# A minibinder for a response regulator receiver domain

A proline sits in an exposed loop of the target, a receiver domain-containing response regulator protein from Acetobacteraceae. Its nonpolar ring, flanked by charged residues, offers a compact surface for a binder to enclose.

Target sequence: MTGAEESCDVVVLEDDELVRDVLTDIIEDEGFAVCPAATADDALAQLDAHRCCSLLLTDIDLGPGPDGFETARVAQERHPALPVIYLTGRPGHANDRRFGPKERFLAKPFRTRELIDAMRSLGVVPQGA

Starting binder, 63 residues: SREKEREAERLLDKLAAAPSEEAFDELEEEFVEFVNENQADLSDRAFERLMRRFMRIVKKRAQ

The proline is the target's Pro109, and the binder's second and third helices meet around it. The third also lies along the target helix bearing Leu18, Val22 and Ile26.

All structures and binding outcomes here are computed, with no experiment behind them. Each candidate is made from the template, the best design so far, and is compared with it.

## The proline loop and the neighbouring helix

Once aspartate in place of Glu28 and leucine in place of Phe54 are introduced into the binder, the predicted interaction weakens. In the template, Glu28 rests against the target's Arg111 and hydrogen-bonds to Thr112, while Phe54 touches Pro109. The candidate cannot be placed reliably on the target. Shorter reach or the missing aromatic ring could be responsible.

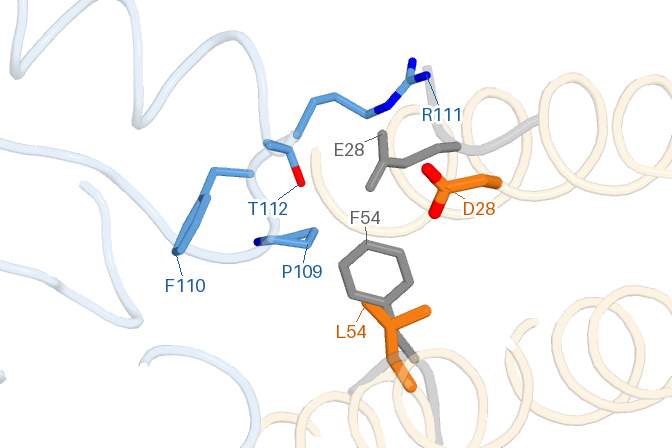
Aspartate in place of Glu28 and leucine in place of Phe54 near Pro109, Arg111 and Thr112, with old side chains gray, new ones orange and target residues blue. Each close-up shows one of several predicted models, with close polar atoms joined by dashes; the text counts only contacts that most of the models share.

The variant with isoleucine in place of Val58, on the third helix, looks like a better binder in the prediction. Valine touches the target's Val22 and Ile26, whereas isoleucine here touches only Val22. A larger nonpolar group may suit this patch, but the contacts do not explain the gain. This candidate becomes the template.

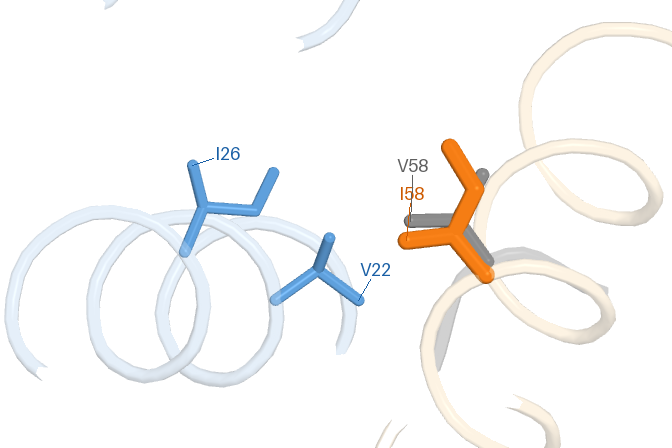
Isoleucine in place of Val58, with the target's Val22 and Ile26.

Leucine in place of Phe47 with glutamate in place of Ile58: a probable impairment, by computation. Phenylalanine lies against the target's Gly89, Arg90 and Pro109, but leucine finds no lasting contact. Glutamate trades contact with Val22 for a hydrogen bond to Thr112, and the binder's Glu28 loses its bond to that threonine's side chain. Either mutation could be costly, since both give up nonpolar contact.

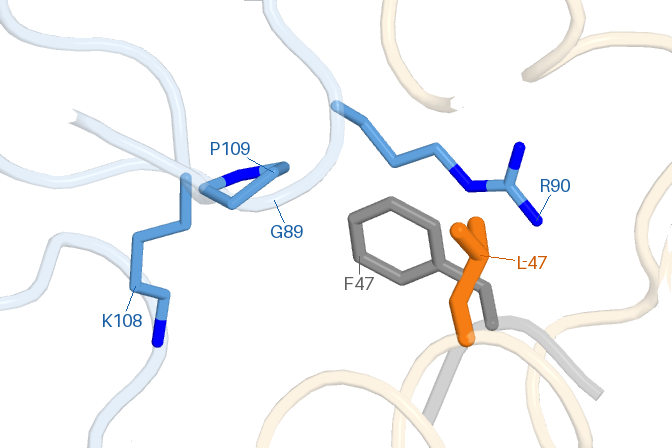
Leucine in place of Phe47, with the target's Gly89, Arg90, Lys108 and Pro109.

The predicted binding outcome for arginine in place of Glu28 is a large loss. No dependable model of the complex emerges. Glutamate accepts hydrogen bonds from both the backbone and side chain of the target's Thr112. Arginine cannot take that role, and probably also repels the adjacent Arg111.

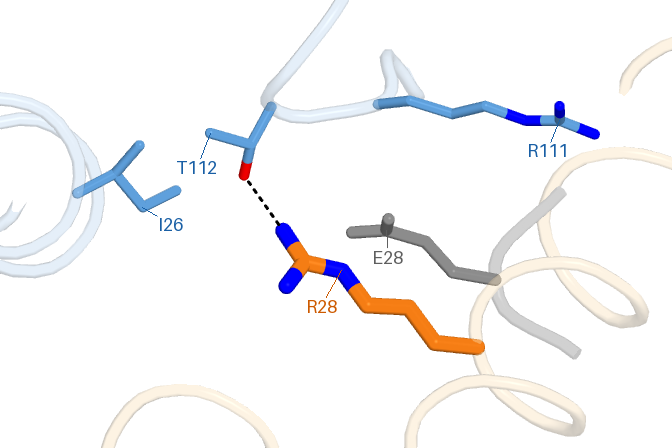
Arginine in place of Glu28, with the target's Ile26, Arg111 and Thr112.

Threonine in place of Val32, on the second helix, produces equivalent predicted binding. Both residues fit against the target's Pro109, Phe110 and Arg111. Their branched shapes are nearly identical, which probably explains why the added hydroxyl is tolerated. The template keeps valine.

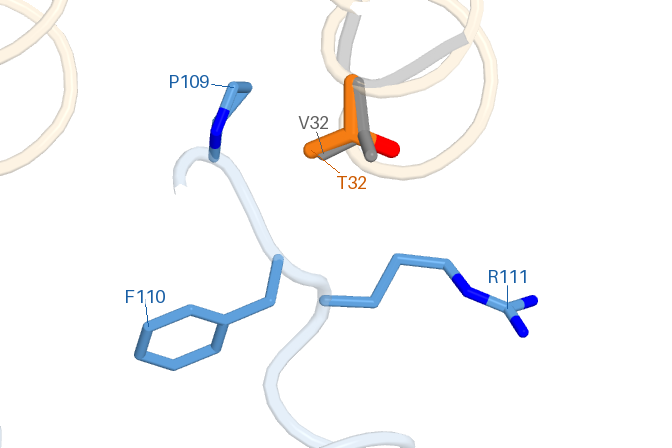
Threonine in place of Val32, with the target's Pro109, Phe110 and Arg111.

With isoleucine in place of Lys59, interaction with the target is expected to be disfavoured. In the template, this third-helix lysine touches the target's Val22 and forms a salt bridge with Asp25. Isoleucine contacts Asp21, Val22 and Asp25 but offers the acids no countercharge, a likely reason for the loss.

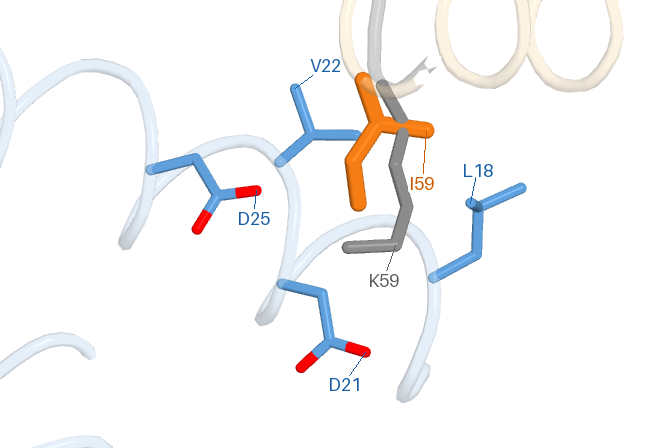
Isoleucine in place of Lys59, with the target's Asp21, Val22 and Asp25.

## Around Ala107 to Arg111, and across to Leu18

Once histidine in place of Asn36 is introduced on the second helix, the modelled interaction strengthens. Asparagine only grazes the target's Lys108 and Pro109. Histidine lays its ring against Ala107 and Pro109 and hydrogen-bonds to the Pro109 backbone. Together these plausibly outweigh the contact that the binder's Phe47 loses with Arg90. Histidine joins the template.

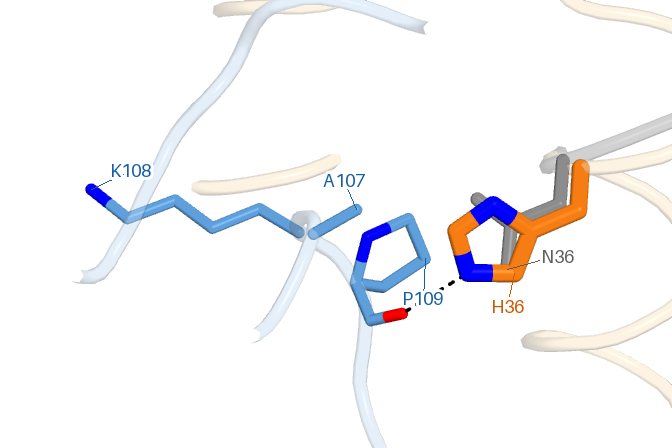
Histidine in place of Asn36, with the target's Ala107, Lys108 and Pro109.

The variant with valine in place of Arg52 is predicted to bind neither better nor worse than the template. This third-helix arginine forms a salt bridge with the target's Asp16, whereas valine merely brushes Leu18. That charge pair seems to add little, perhaps because water competes for both partners. The template is unchanged.

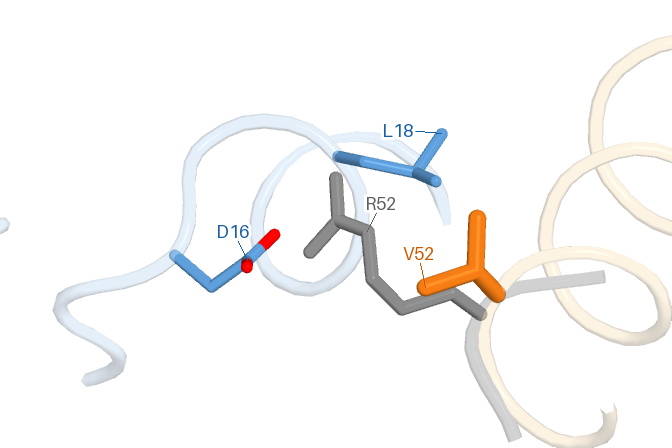
Valine in place of Arg52, with the target's Asp16 and Leu18.

Histidine in place of Phe47: probably a wash, according to the prediction. Phenylalanine now rests on the target's Gly89, Lys108 and Pro109, and histidine only skims them. The binder's Glu48 also comes close to the like-charged Asp16. The contacts do not explain why this is tolerated, though keeping a flat ring may help. Phenylalanine stays.

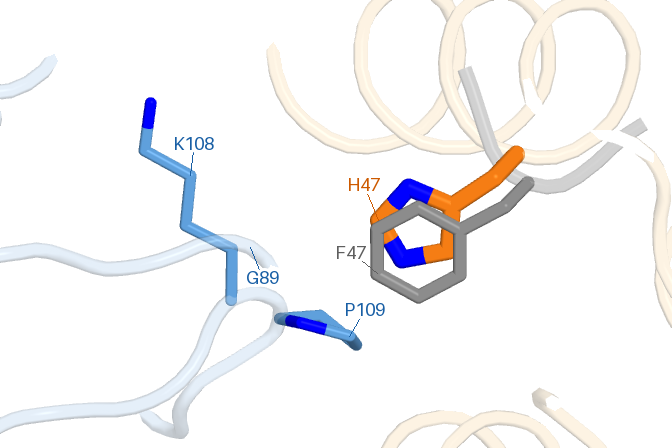
Histidine in place of Phe47, with the target's Gly89, Lys108 and Pro109.

The computed binding outcome for alanine in place of Val32 is a loss. Alanine still touches the target's Pro109 but no longer reaches Phe110 or Arg111. Taken with the threonine result, this suggests that filling the space matters more here than being strictly nonpolar.

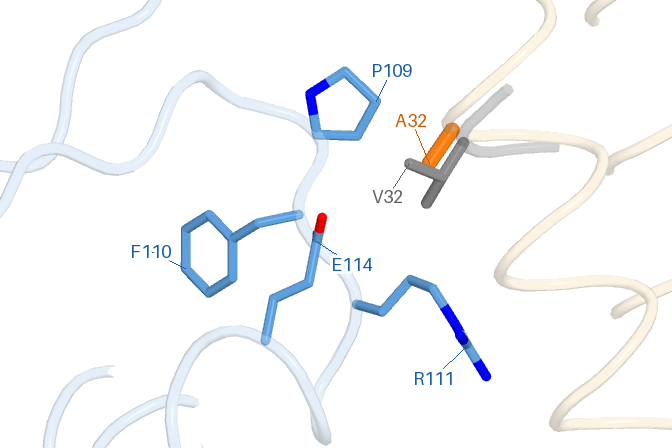
Alanine in place of Val32, with the target's Pro109, Phe110 and Arg111.

Isoleucine in place of Phe31 together with methionine in place of Phe54 produces looser predicted binding. Both phenylalanines, one from each contacting helix, press against the target's Pro109. Isoleucine fails to hold any contact, and methionine only just reaches the proline. Aromatic faces generally pair well with proline rings, but the cost cannot be assigned to either mutation alone.

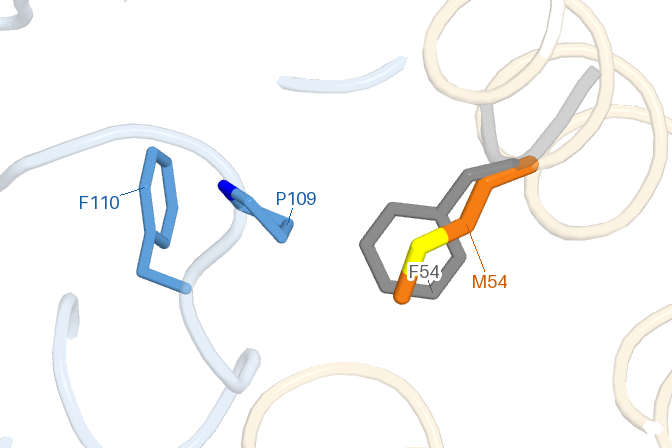
Methionine in place of Phe54, with the target's Pro109 and Phe110.

With phenylalanine in place of Met55, interaction with the target is expected to be unaffected. From the third helix, methionine covers the target's Leu18 and Val22. Phenylalanine adds Val19, while the binder's Phe47 loses touch with Lys108. This nonpolar patch appears to accept either side chain, and methionine is retained.

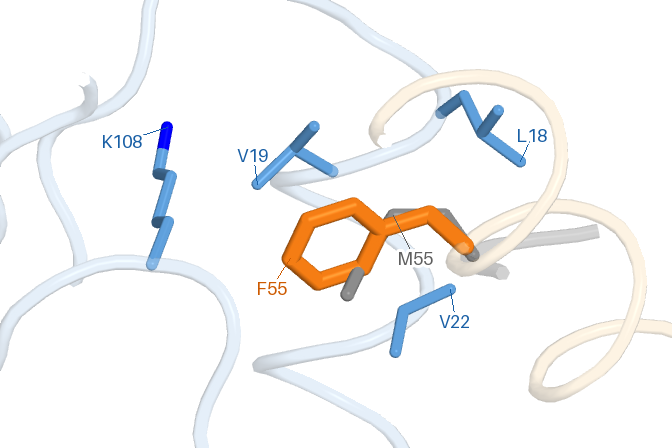
Phenylalanine in place of Met55, with the target's Leu18, Val19, Val22 and Lys108.

## The Arg90 loop and the rim of the site

Once proline in place of Glu29 and leucine in place of Phe47 are introduced, the predicted interaction weakens. Proline still touches the target's Arg111 but gives up the salt bridge, and it may strain the second helix. Leucine again fails to stay against the target, and the binder's His36 and Gln39 lose Ala107 and Pro91, respectively. Both candidates carrying Leu47 fare worse, yet neither tests it alone.

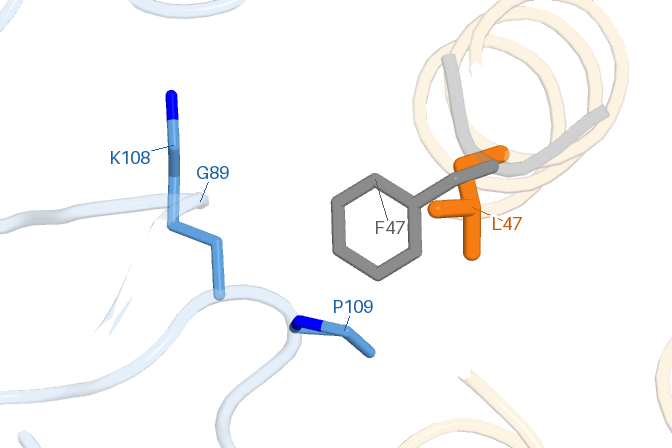
Leucine in place of Phe47, with the target's Gly89, Lys108 and Pro109.

The variant with leucine in place of both Gln39 and Ala62 looks like a better binder in the model. On the second helix, Gln39 touches the target's Pro91. Leu39 lies against both Arg90 and Pro91, and hydrogen-bonds to Arg90 through its backbone. Near the end of the third helix, Ala62 hardly reaches Asp25, whereas Leu62 covers Asp25 and Ile26. Added burial at either edge could explain the gain, and both leucines enter the template.

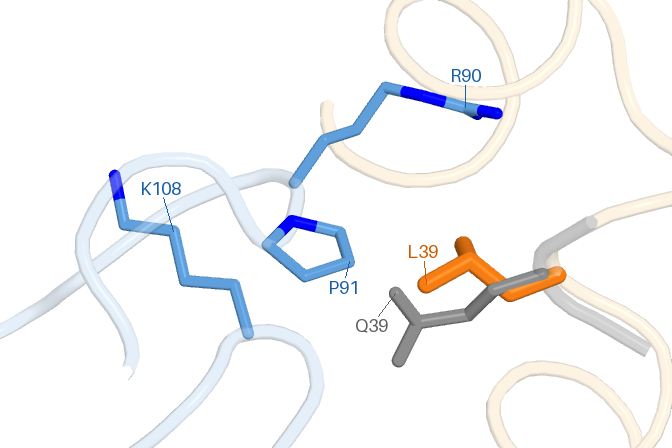
Leucine in place of Gln39, with the target's Arg90, Pro91 and Lys108.

Phenylalanine in place of Met55, now on this template: a probable wash in predicted binding. The ring again adds the target's Val19 to Leu18 and Val22, and the binder's Phe47 picks up Gly89. Broader contact need not mean a better interface, and methionine stays.

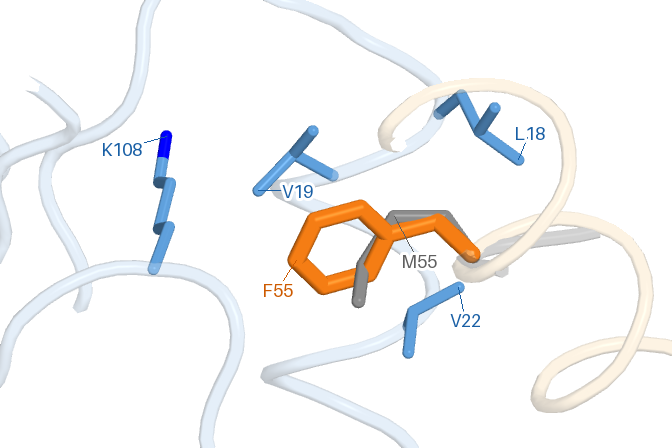
Phenylalanine in place of Met55, with the target's Leu18, Val19 and Val22.

The predicted binding outcome for tyrosine in place of Phe54 is a wash. Tyrosine preserves the ring contact with the target's Pro109 and adds a hydrogen bond to the Phe110 backbone. That bond may only repay the cost of taking the hydroxyl out of water. The template keeps phenylalanine.

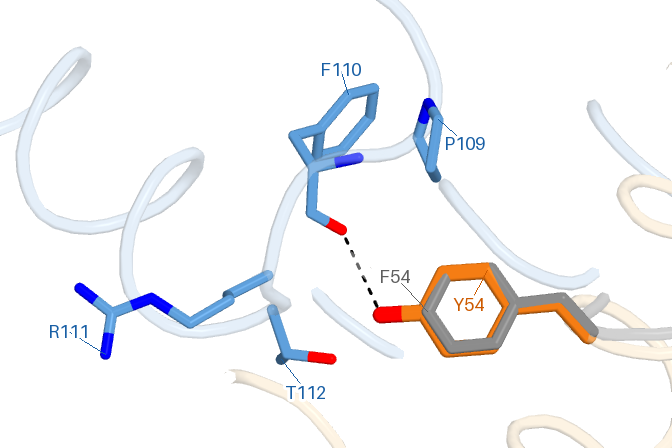
Tyrosine in place of Phe54, with the target's Pro109 and Phe110.

Glutamine in place of the binder's Glu21 produces equivalent computed binding. Neither side chain maintains contact with the target from this spot on the second helix, so the lost charge probably matters little. The mutation is not kept.

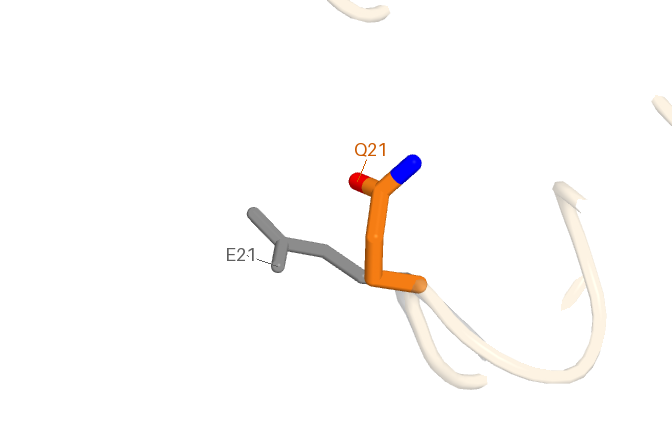
Glutamine in place of Glu21, with no target residue near enough to draw.

## The interface as a whole

The best design carries His36, Leu39, Ile58 and Leu62. Its interface is modelled with confidence, and it is predicted to bind far better than the starting design.

Final binder: SREKEREAERLLDKLAAAPSEEAFDELEEEFVEFVHENLADLSDRAFERLMRRFMRIIKKRLQ

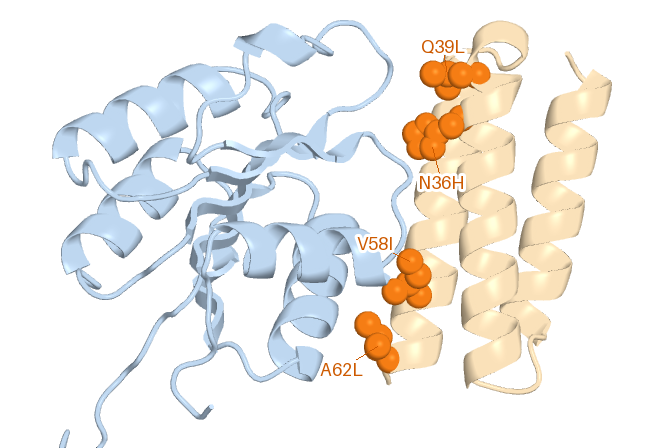
The final complex, with the target pale blue, the binder pale orange and the side chains that differ from the start as orange spheres.

The predictions favour enclosing the target's Pro109 with aromatic rings at binder positions 31, 47 and 54. Histidine is tolerated at 47 and tyrosine at 54, while the evidence against non-aromatic replacements comes only from paired mutations. Beside these rings, position 32 needs the bulk of valine or threonine, and histidine at 36 supplies both ring contact and a hydrogen bond to the target's backbone.

Along the target's helix, the models favour nonpolar side chains: methionine or phenylalanine at binder position 55 and isoleucine at 58. Leucines at 39 and 62, tested only together, extend coverage at the edges of the site.

Among the charged positions, the predictions favour glutamate at 28, facing the target's Arg111 and Thr112, and lysine at 59, facing Asp25. The binder's Arg52 appears dispensable. The mutations to avoid are arginine at 28, alanine at 32 and isoleucine at 59, with added caution about proline at 29 and an acid at 58, each seen only in an unfavourable pair.